# Editing a minibinder against a bacterial phage tail assembly protein

The surface this binder covers on its target, a phage tail assembly protein from bacteria, is made of a loop and the helices beside it. Methionine, leucine and tyrosine side chains form a nonpolar patch, with amides, charged groups and exposed backbone around it. The binder has 77 residues and lays three helices across this site.

Target sequence: MIEIDGKNYELKYNLKRVEMIENATGTPVMAEISKNNAMLSLTALKTYFAYGLKEEGADAFVPTKTGLAMAEALIQNEGYLKVSGEVLEALERDCPFFFREG

Starting binder: MTRKELMEAFDEAQDKVREEVAGMEGLSEEEKKKEFYRLEFDGAEEVIKKKVTDEERKRALLQVLEESRKDFKKMLQ

In silico complex, binder last:
Amino acid sequence: MIEIDGKNYELKYNLKRVEMIENATGTPVMAEISKNNAMLSLTALKTYFAYGLKEEGADAFVPTKTGLAMAEALIQNEGYLKVSGEVLEALERDCPFFFREG
Amino acid sequence: MTRKELMEAFDEAQDKVREEVAGMEGLSEEEKKKEFYRLEFDGAEEVIKKKVTDEERKRALLQVLEESRKDFKKMLQ
């Protein structure tokens, strides 16, 4: 759970959002995770965060332009590594097949 | 070293940076932010160099970190 301006958000990923990420970045998520599975590049991080961002309890995802701006603010305020970790944990939870842990 | 162990090491390093910056006297809030960013990337680099033994994995992590350092500087401009 991520709190921004008094509202609670969460990161959620499904196959459709993953496809959108892959189209936006031009790189398969599997390939990105295969480089290393502990840290996303800043460019990938912003996109992954934006496409996964949903207000808690909402059915709709945050609009992409808004999500990108929120990613930049959160990375600056909480730190690059913290936000990268949050995205990777959410991806592992929702799409464990990208993370080949036994 | 597992992914979880490495990510925990990053979290610990970042927490130390937060404490270090919070303890800095004579700096404005803007100056503290700049120190936090610099120290965050330096701290992550130290974790990777110290804790990651596989050379190929280490190289990949350091490359991503340096690319992110450059992009972060652009984002702040």
């Amino acid at each position: 759970m991520i709190e921004i301006d008094g509202k609670n958000y969460e990161l959620k990923y499904n196959l459709k959002r993953v496809e959108m990420i892959e189209n936006a970045t031009g790189t398969p998520v599997m390939a990105e995770i295969s480089k290393n599975n502990a840290m996303l590049s800043l460019t990938a991080l912003k996109t992954y965060f934006a496409y996964g961002l949903k207000e808690e309890g909402a059915d709709a995802f945050v609009p992409t332009k808004t999500g990108l701006a929120m990613a930049e603010a959160l990375i600056q305020n909480e730190g690059y590594l913290k936000v990268s970790g949050e995205v990777l944990e959410a991806l592992e939870r929702d799409c464990p097949f990208f993370f080949r842990e036994g | 070293m597992t992914r979880k162990e490495l990510m925990e090491a990053f979290d610990e390093a970042q927490d130390k940076v937060r404490e270090e910056v919070a303890g800095m006297e004579g700096l404005s809030e803007e100056e503290k932010k700049k120190e936090f960013y610099r120290l965050e990337f330096d701290g992550a680099e130290e974790v990777i160099k110290k804790k990651v033994t596989d050379e190929e994995r280490k190289r990949a992590l350091l490359q991503v970190l340096e690319e992110s350092r450059k992009d972060f500087k652009k984002m702040l401009q």

All structures and effects on binding described here are computed predictions, not laboratory measurements. Each variant is compared with its parent, the best design up to that point.

## R3W/M75L

R3W/M75L probably impairs binding severely, going by the prediction. In the parent, binder Arg3 on helix 1 lies against target Asn37, Ala38 and Phe99 and forms a salt bridge with Glu92. Binder Met75 on helix 3 rests on target Glu72 and Gln76.

Tryptophan removes a charge, and leucine replaces a flexible chain with a branched one. The variant has no reliable placement on the target, and the two effects cannot be separated.

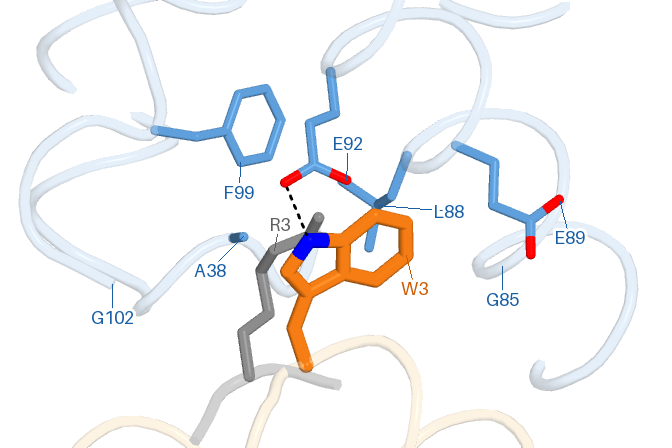
R3W near target Ala38, Glu92 and Phe99, with the old side chain gray, the new one orange and target residues blue. These views use one predicted model apiece and draw its polar contacts as dashes; the discussion ignores those that don't recur across predictions.

## R3A

R3A leaves the design a far weaker binder in the model, with no dependable bound arrangement. Alanine can neither pair with target Glu92 nor supply the long stem that covers Asn37, Ala38 and Phe99. This single edit suggests that arginine's charge, reach or both matter here.

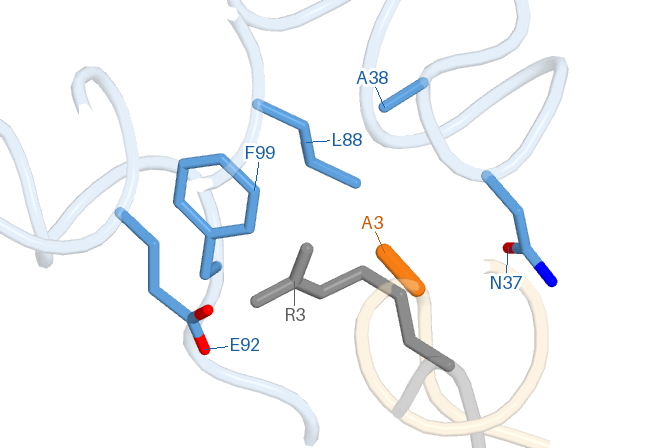
R3A beside target Asn37, Ala38, Leu88, Glu92 and Phe99.

## M7Q/F36L

Assuming the binder acquires M7Q/F36L, the complex is expected to be more stable. Binder Met7 touches target Ala38, Gly85 and Leu88, whereas Gln7 keeps Gly85 and hydrogen bonds to the backbone of target Leu81. On helix 2, binder Phe36 rests on target Gly79, but Leu36 makes no lasting contact.

Elsewhere, binder Arg57 gains a hydrogen bond to the backbone of target Asn36, and binder Phe72 reaches target Gln76. Binder Tyr37 lets go of that glutamine, and binder Glu40 stops touching target Gly79. Satisfying exposed backbone with an amide is a plausible benefit, though neither edit is tested alone. Both carry forward.

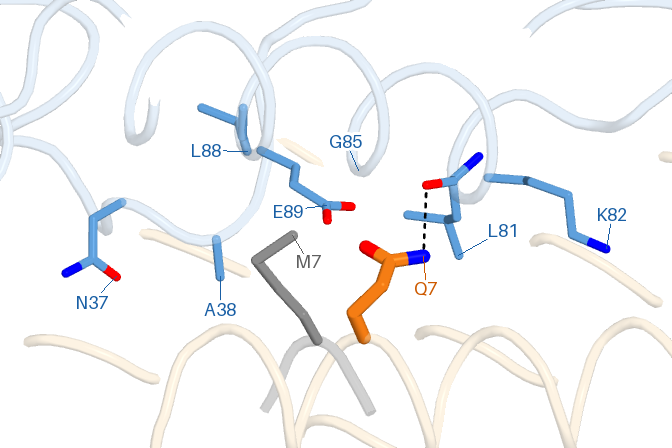
M7Q among target Ala38, Leu81, Gly85 and Leu88.

## L6Q

The L6Q variant is predicted to engage the target far less strongly than the parent does. Binder Leu6 on helix 1 touches target Ala38 in the starting design, while the glutamine version cannot be placed with confidence. A polar amide may be a poor neighbour for that methyl group, or it may disturb the binder's own packing.

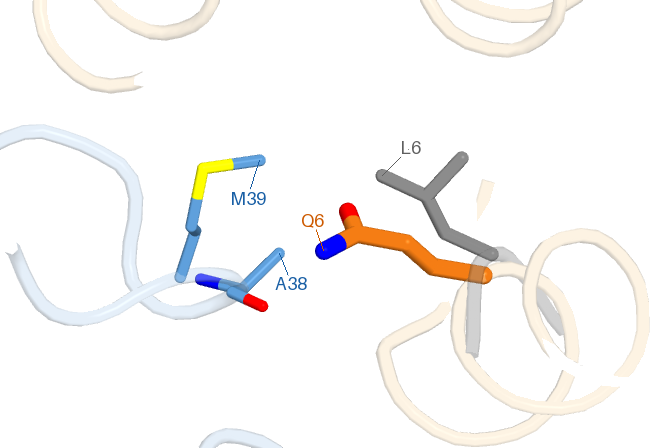
L6Q laid onto the earlier design's pose, next to target Ala38 and Met39.

## R3F/Q7K

As for R3F/Q7K, the binder ends up with much worse predicted binding. The parent's Arg3 contacts target Asn37, Ala38, Leu88 and Phe99 and pairs with Glu92, but phenylalanine keeps only Leu88. Binder Lys7 touches target Gly85 and Glu89, without glutamine's hydrogen bond to the Leu81 backbone.

Binder Tyr37 regains contact with target Gln76, which apparently does not compensate. Each edit gives up a polar interaction, so either could be responsible.

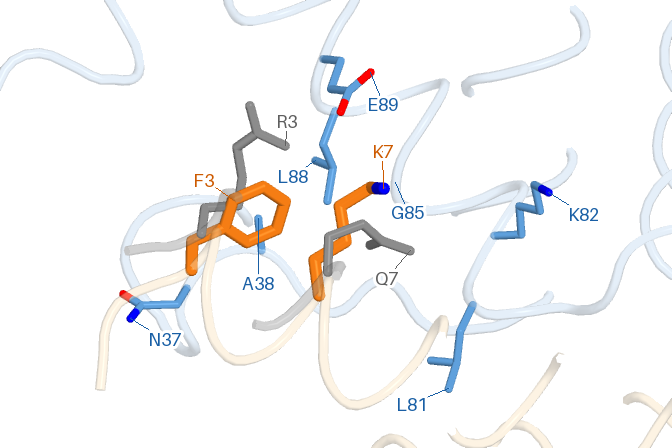
R3F/Q7K with target Asn37, Ala38, Leu81, Gly85, Leu88 and Glu89.

## D71L/M75P

D71L/M75P probably does major harm to binding, according to the model, which finds no convincing complex. In the parent, binder Asp71 sits against target Leu42 and hydrogen bonds to Thr43. A leucine side chain cannot make that bond. Proline at binder position 75 lacks methionine's reach toward target Glu72 and Gln76, and it may also distort the end of helix 3.

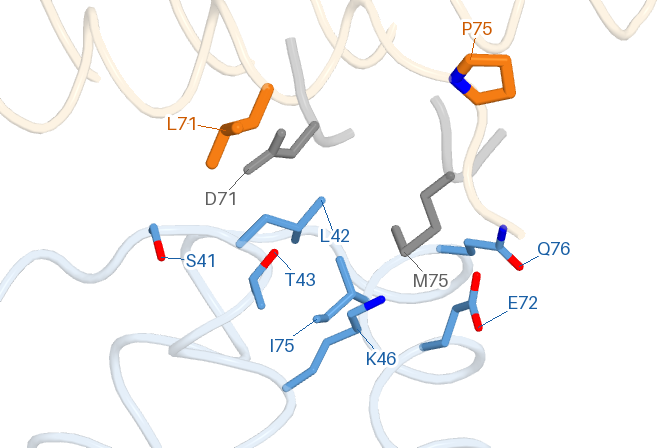
D71L/M75P facing target Leu42, Thr43, Glu72 and Gln76.

## A60N

A60N leaves the design a stronger predicted binder. Position 60 on binder helix 3 only grazes target Lys35 and Asn36, whether it holds alanine or asparagine. Binder Tyr37 comes back against target Gln76, while binder Arg57 loses its hydrogen bond to the backbone of target Asn36. These contacts do not clearly explain the gain. A60N joins M7Q/F36L in the parent.

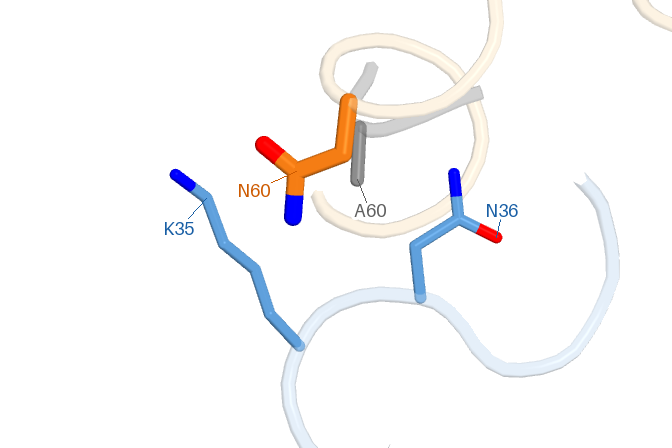
A60N next to target Lys35 and Asn36.

## R3W

If the binder takes on R3W alone, the modelled complex is much less stable. The parent's Arg3 now forms salt bridges with target Glu89 and Glu92. Tryptophan keeps arginine's packing partners, touches both glutamates and even hydrogen bonds to Glu92, while binder Lys4 picks up a salt bridge to that residue. Binder Tyr37 also bonds to the backbone of target Gln76, and binder Met75 reaches target Ile75.

Further along helix 1, however, binder Gln7, Gln14 and Arg18 lose hydrogen bonds to the backbone of target Leu81, Glu78 and Asn77, respectively. The bulky ring may fit locally at the cost of shifting the rest of the helix.

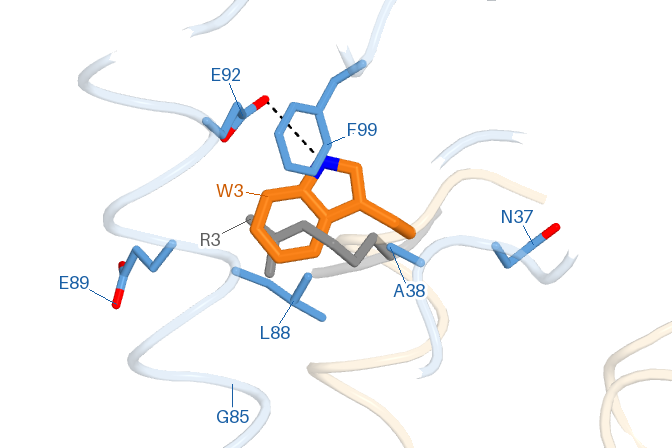
R3W among target Asn37, Ala38, Leu88, Glu89, Glu92 and Phe99.

## V64I

The V64I variant is computed to hold the target about as strongly as the parent does. Binder Val64 on helix 3 lies against target Met39 and Ser41. Isoleucine keeps both and adds target Asn36. The loop seems to have room for the extra carbon without rewarding it, and the parent keeps valine.

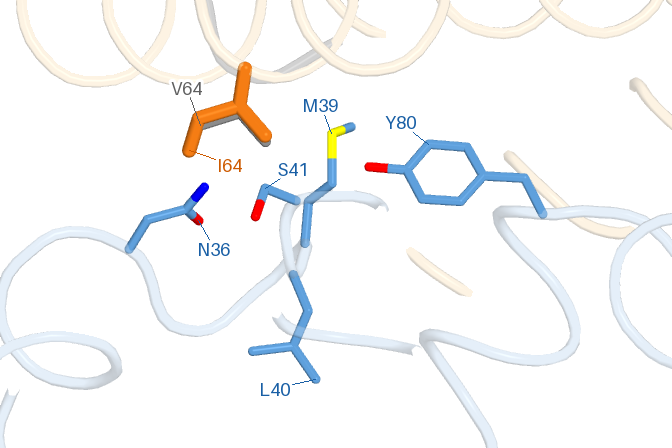
V64I beside target Asn36, Met39 and Ser41.

## D15E/M75E

With D15E/M75E, predicted binding ends up far worse, and the binder's position becomes uncertain. Binder Asp15 on helix 1 only brushes target Lys82, and glutamate preserves its charge. Replacing binder Met75, by contrast, puts an acid where methionine meets target Glu72 and Gln76. Charge repulsion is a reasonable suspect, but the paired edit cannot establish it.

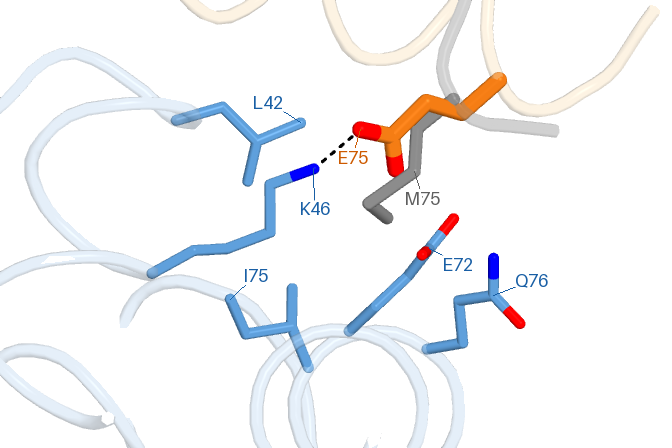
M75E near target Lys46, Glu72, Ile75 and Gln76.

## F10M

F10M is likely to weaken binding greatly, as modelled. Binder Phe10 on helix 1 sits against target Met39 and Leu81 in the nonpolar patch. Methionine is also hydrophobic, yet it yields no trustworthy complex. The site may need the breadth and rigidity of a ring as well as its greasiness.

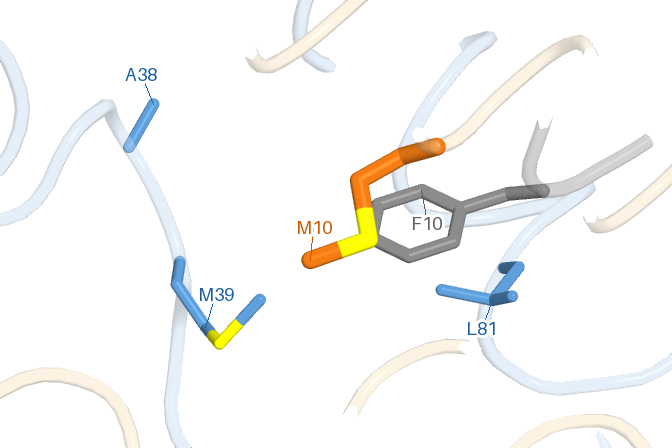
F10M with target Ala38, Met39 and Leu81.

## D15N/R18T

D15N/R18T makes for a much weaker predicted binder, with no well-defined binding mode. Binder Arg18 rests on target Glu78 and hydrogen bonds to the backbone of Asn77 and Glu78, a reach that threonine probably cannot match. D15N also removes a negative charge near target Lys82, so the loss cannot be assigned to one edit.

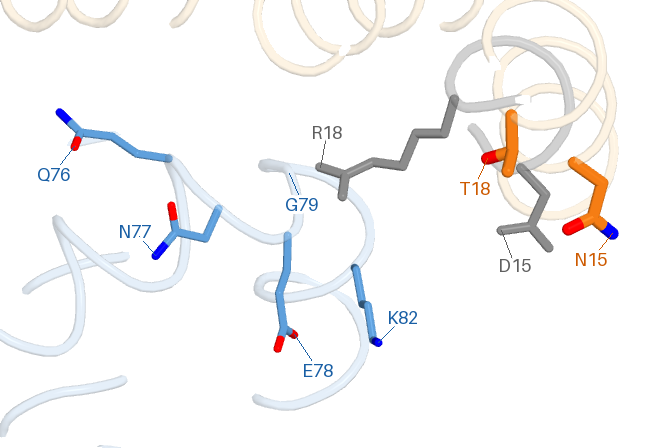
D15N/R18T near target Asn77, Glu78 and Lys82.

## L76W

Should the binder acquire L76W, the complex is expected to be far less stable. Binder Leu76, at the end of helix 3, touches target Gln76, while tryptophan keeps no consistent contact with the target. The ring may be too large to sit there, although that lost contact hardly explains so large a drop.

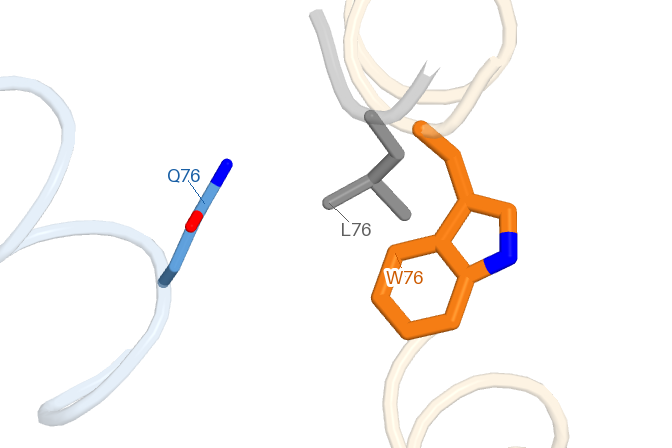
L76W beside target Gln76.

## S68A/L76S

The S68A/L76S variant engages the target far more weakly than the parent in the prediction, and its placement is unreliable. Binder Ser68 on helix 3 hydrogen bonds to the backbone of target Leu42 and to target Tyr80, which it also lies against. Alanine removes the hydroxyl, while serine at binder position 76 gives up the nonpolar bulk that meets target Gln76. Either loss could matter.

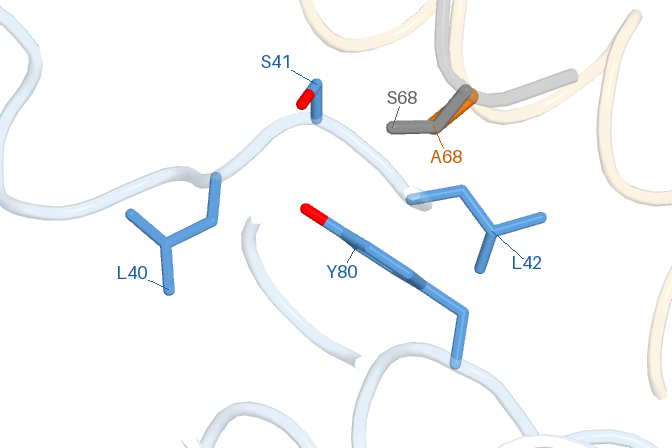
S68A among target Leu40, Ser41, Leu42 and Tyr80.

## F41W

As for F41W, the binder comes out with far poorer computed binding. Binder Phe41 on helix 2 leans on target Tyr80, and the tryptophan version has no credible bound geometry. Being aromatic is apparently not enough, perhaps because the larger ring crowds the tyrosine or the binder's own helices.

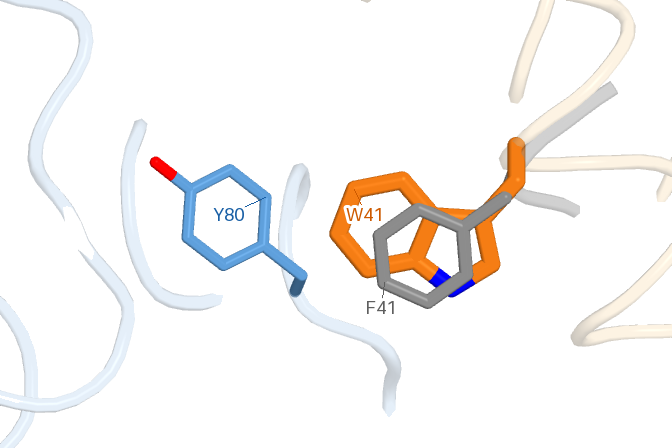
F41W next to target Tyr80.

## L6W

L6W probably costs a great deal of predicted affinity, and the model cannot settle on a complex. In this parent, binder Leu6 only skims target Ala38, so direct contact explains little. Since both glutamine and tryptophan fare badly, leucine's size and nonpolar character may help hold helix 1 in position.

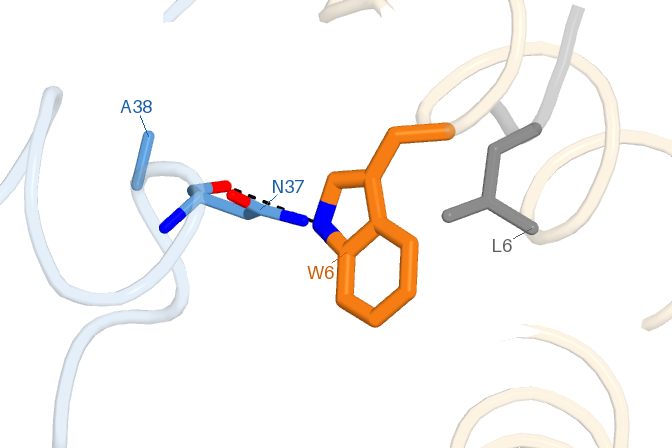
L6W near target Asn37 and Ala38.

## M75I

M75I leaves a weaker binder in the prediction. Isoleucine keeps methionine's contact with target Gln76 but trades target Glu72 for Leu42. Binder Lys33 gains a hydrogen bond to target Gln76, while binder Leu76 loses touch with it. A shorter, branched side chain may seat the end of helix 3 less well, and methionine stays.

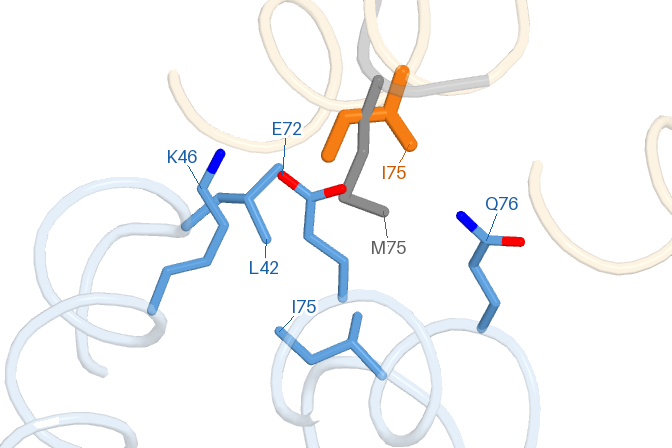
M75I with target Leu42, Glu72, Ile75 and Gln76.

## M7Q/F36L/A60N and what this target wants

The best design overall carries M7Q/F36L/A60N. It is predicted to bind far better than the starting design, and its interface is modelled with confidence.

Final binder: MTRKELQEAFDEAQDKVREEVAGMEGLSEEEKKKELYRLEFDGAEEVIKKKVTDEERKRNLLQVLEESRKDFKKMLQ

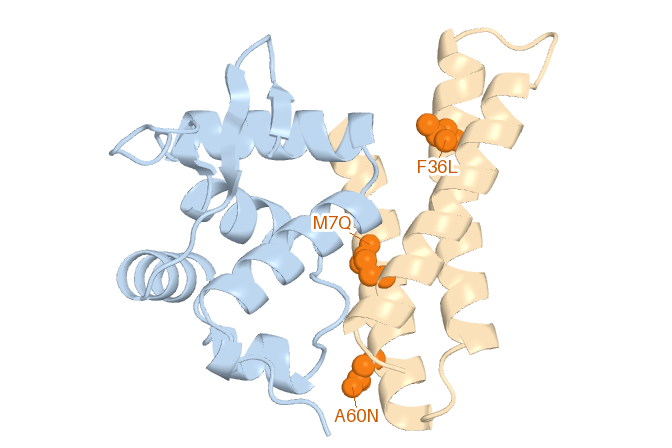
The final complex, with the target pale blue, the binder pale orange and the M7Q/F36L/A60N side chains as orange spheres.

At the centre, the predictions favor closely fitted nonpolar side chains over target Met39, Leu42, Tyr80 and Leu81. Binder Phe10 does better than methionine, Phe41 does better than tryptophan, and position 64 accepts valine or isoleucine. Binder Ala44, Leu61, Leu65 and Phe72 complete this patch but are untested.

Along helix 1, the predictions favor polar side chains with reach. The clearest case is binder Arg3, facing target Glu89 and Glu92. Binder Gln7, Gln14 and Arg18 bond to target backbone, and on helix 3, binder Ser68 and Asp71 supply shorter hydrogen bonds, though no single edit isolates any of these five. Binder Met75 and Leu76 provide flexible, moderately sized cover for target Gln76. Leucine at binder position 6 and asparagine at 60 are preferred despite little direct contact.

The predictions argue against removing the arginine at binder position 3, stripping out hydrogen-bonding groups, and placing tryptophan at binder positions 3, 6, 41 or 76. They favor a binder that covers the nonpolar patch without excess bulk and keeps its polar links to the surrounding backbone and glutamates.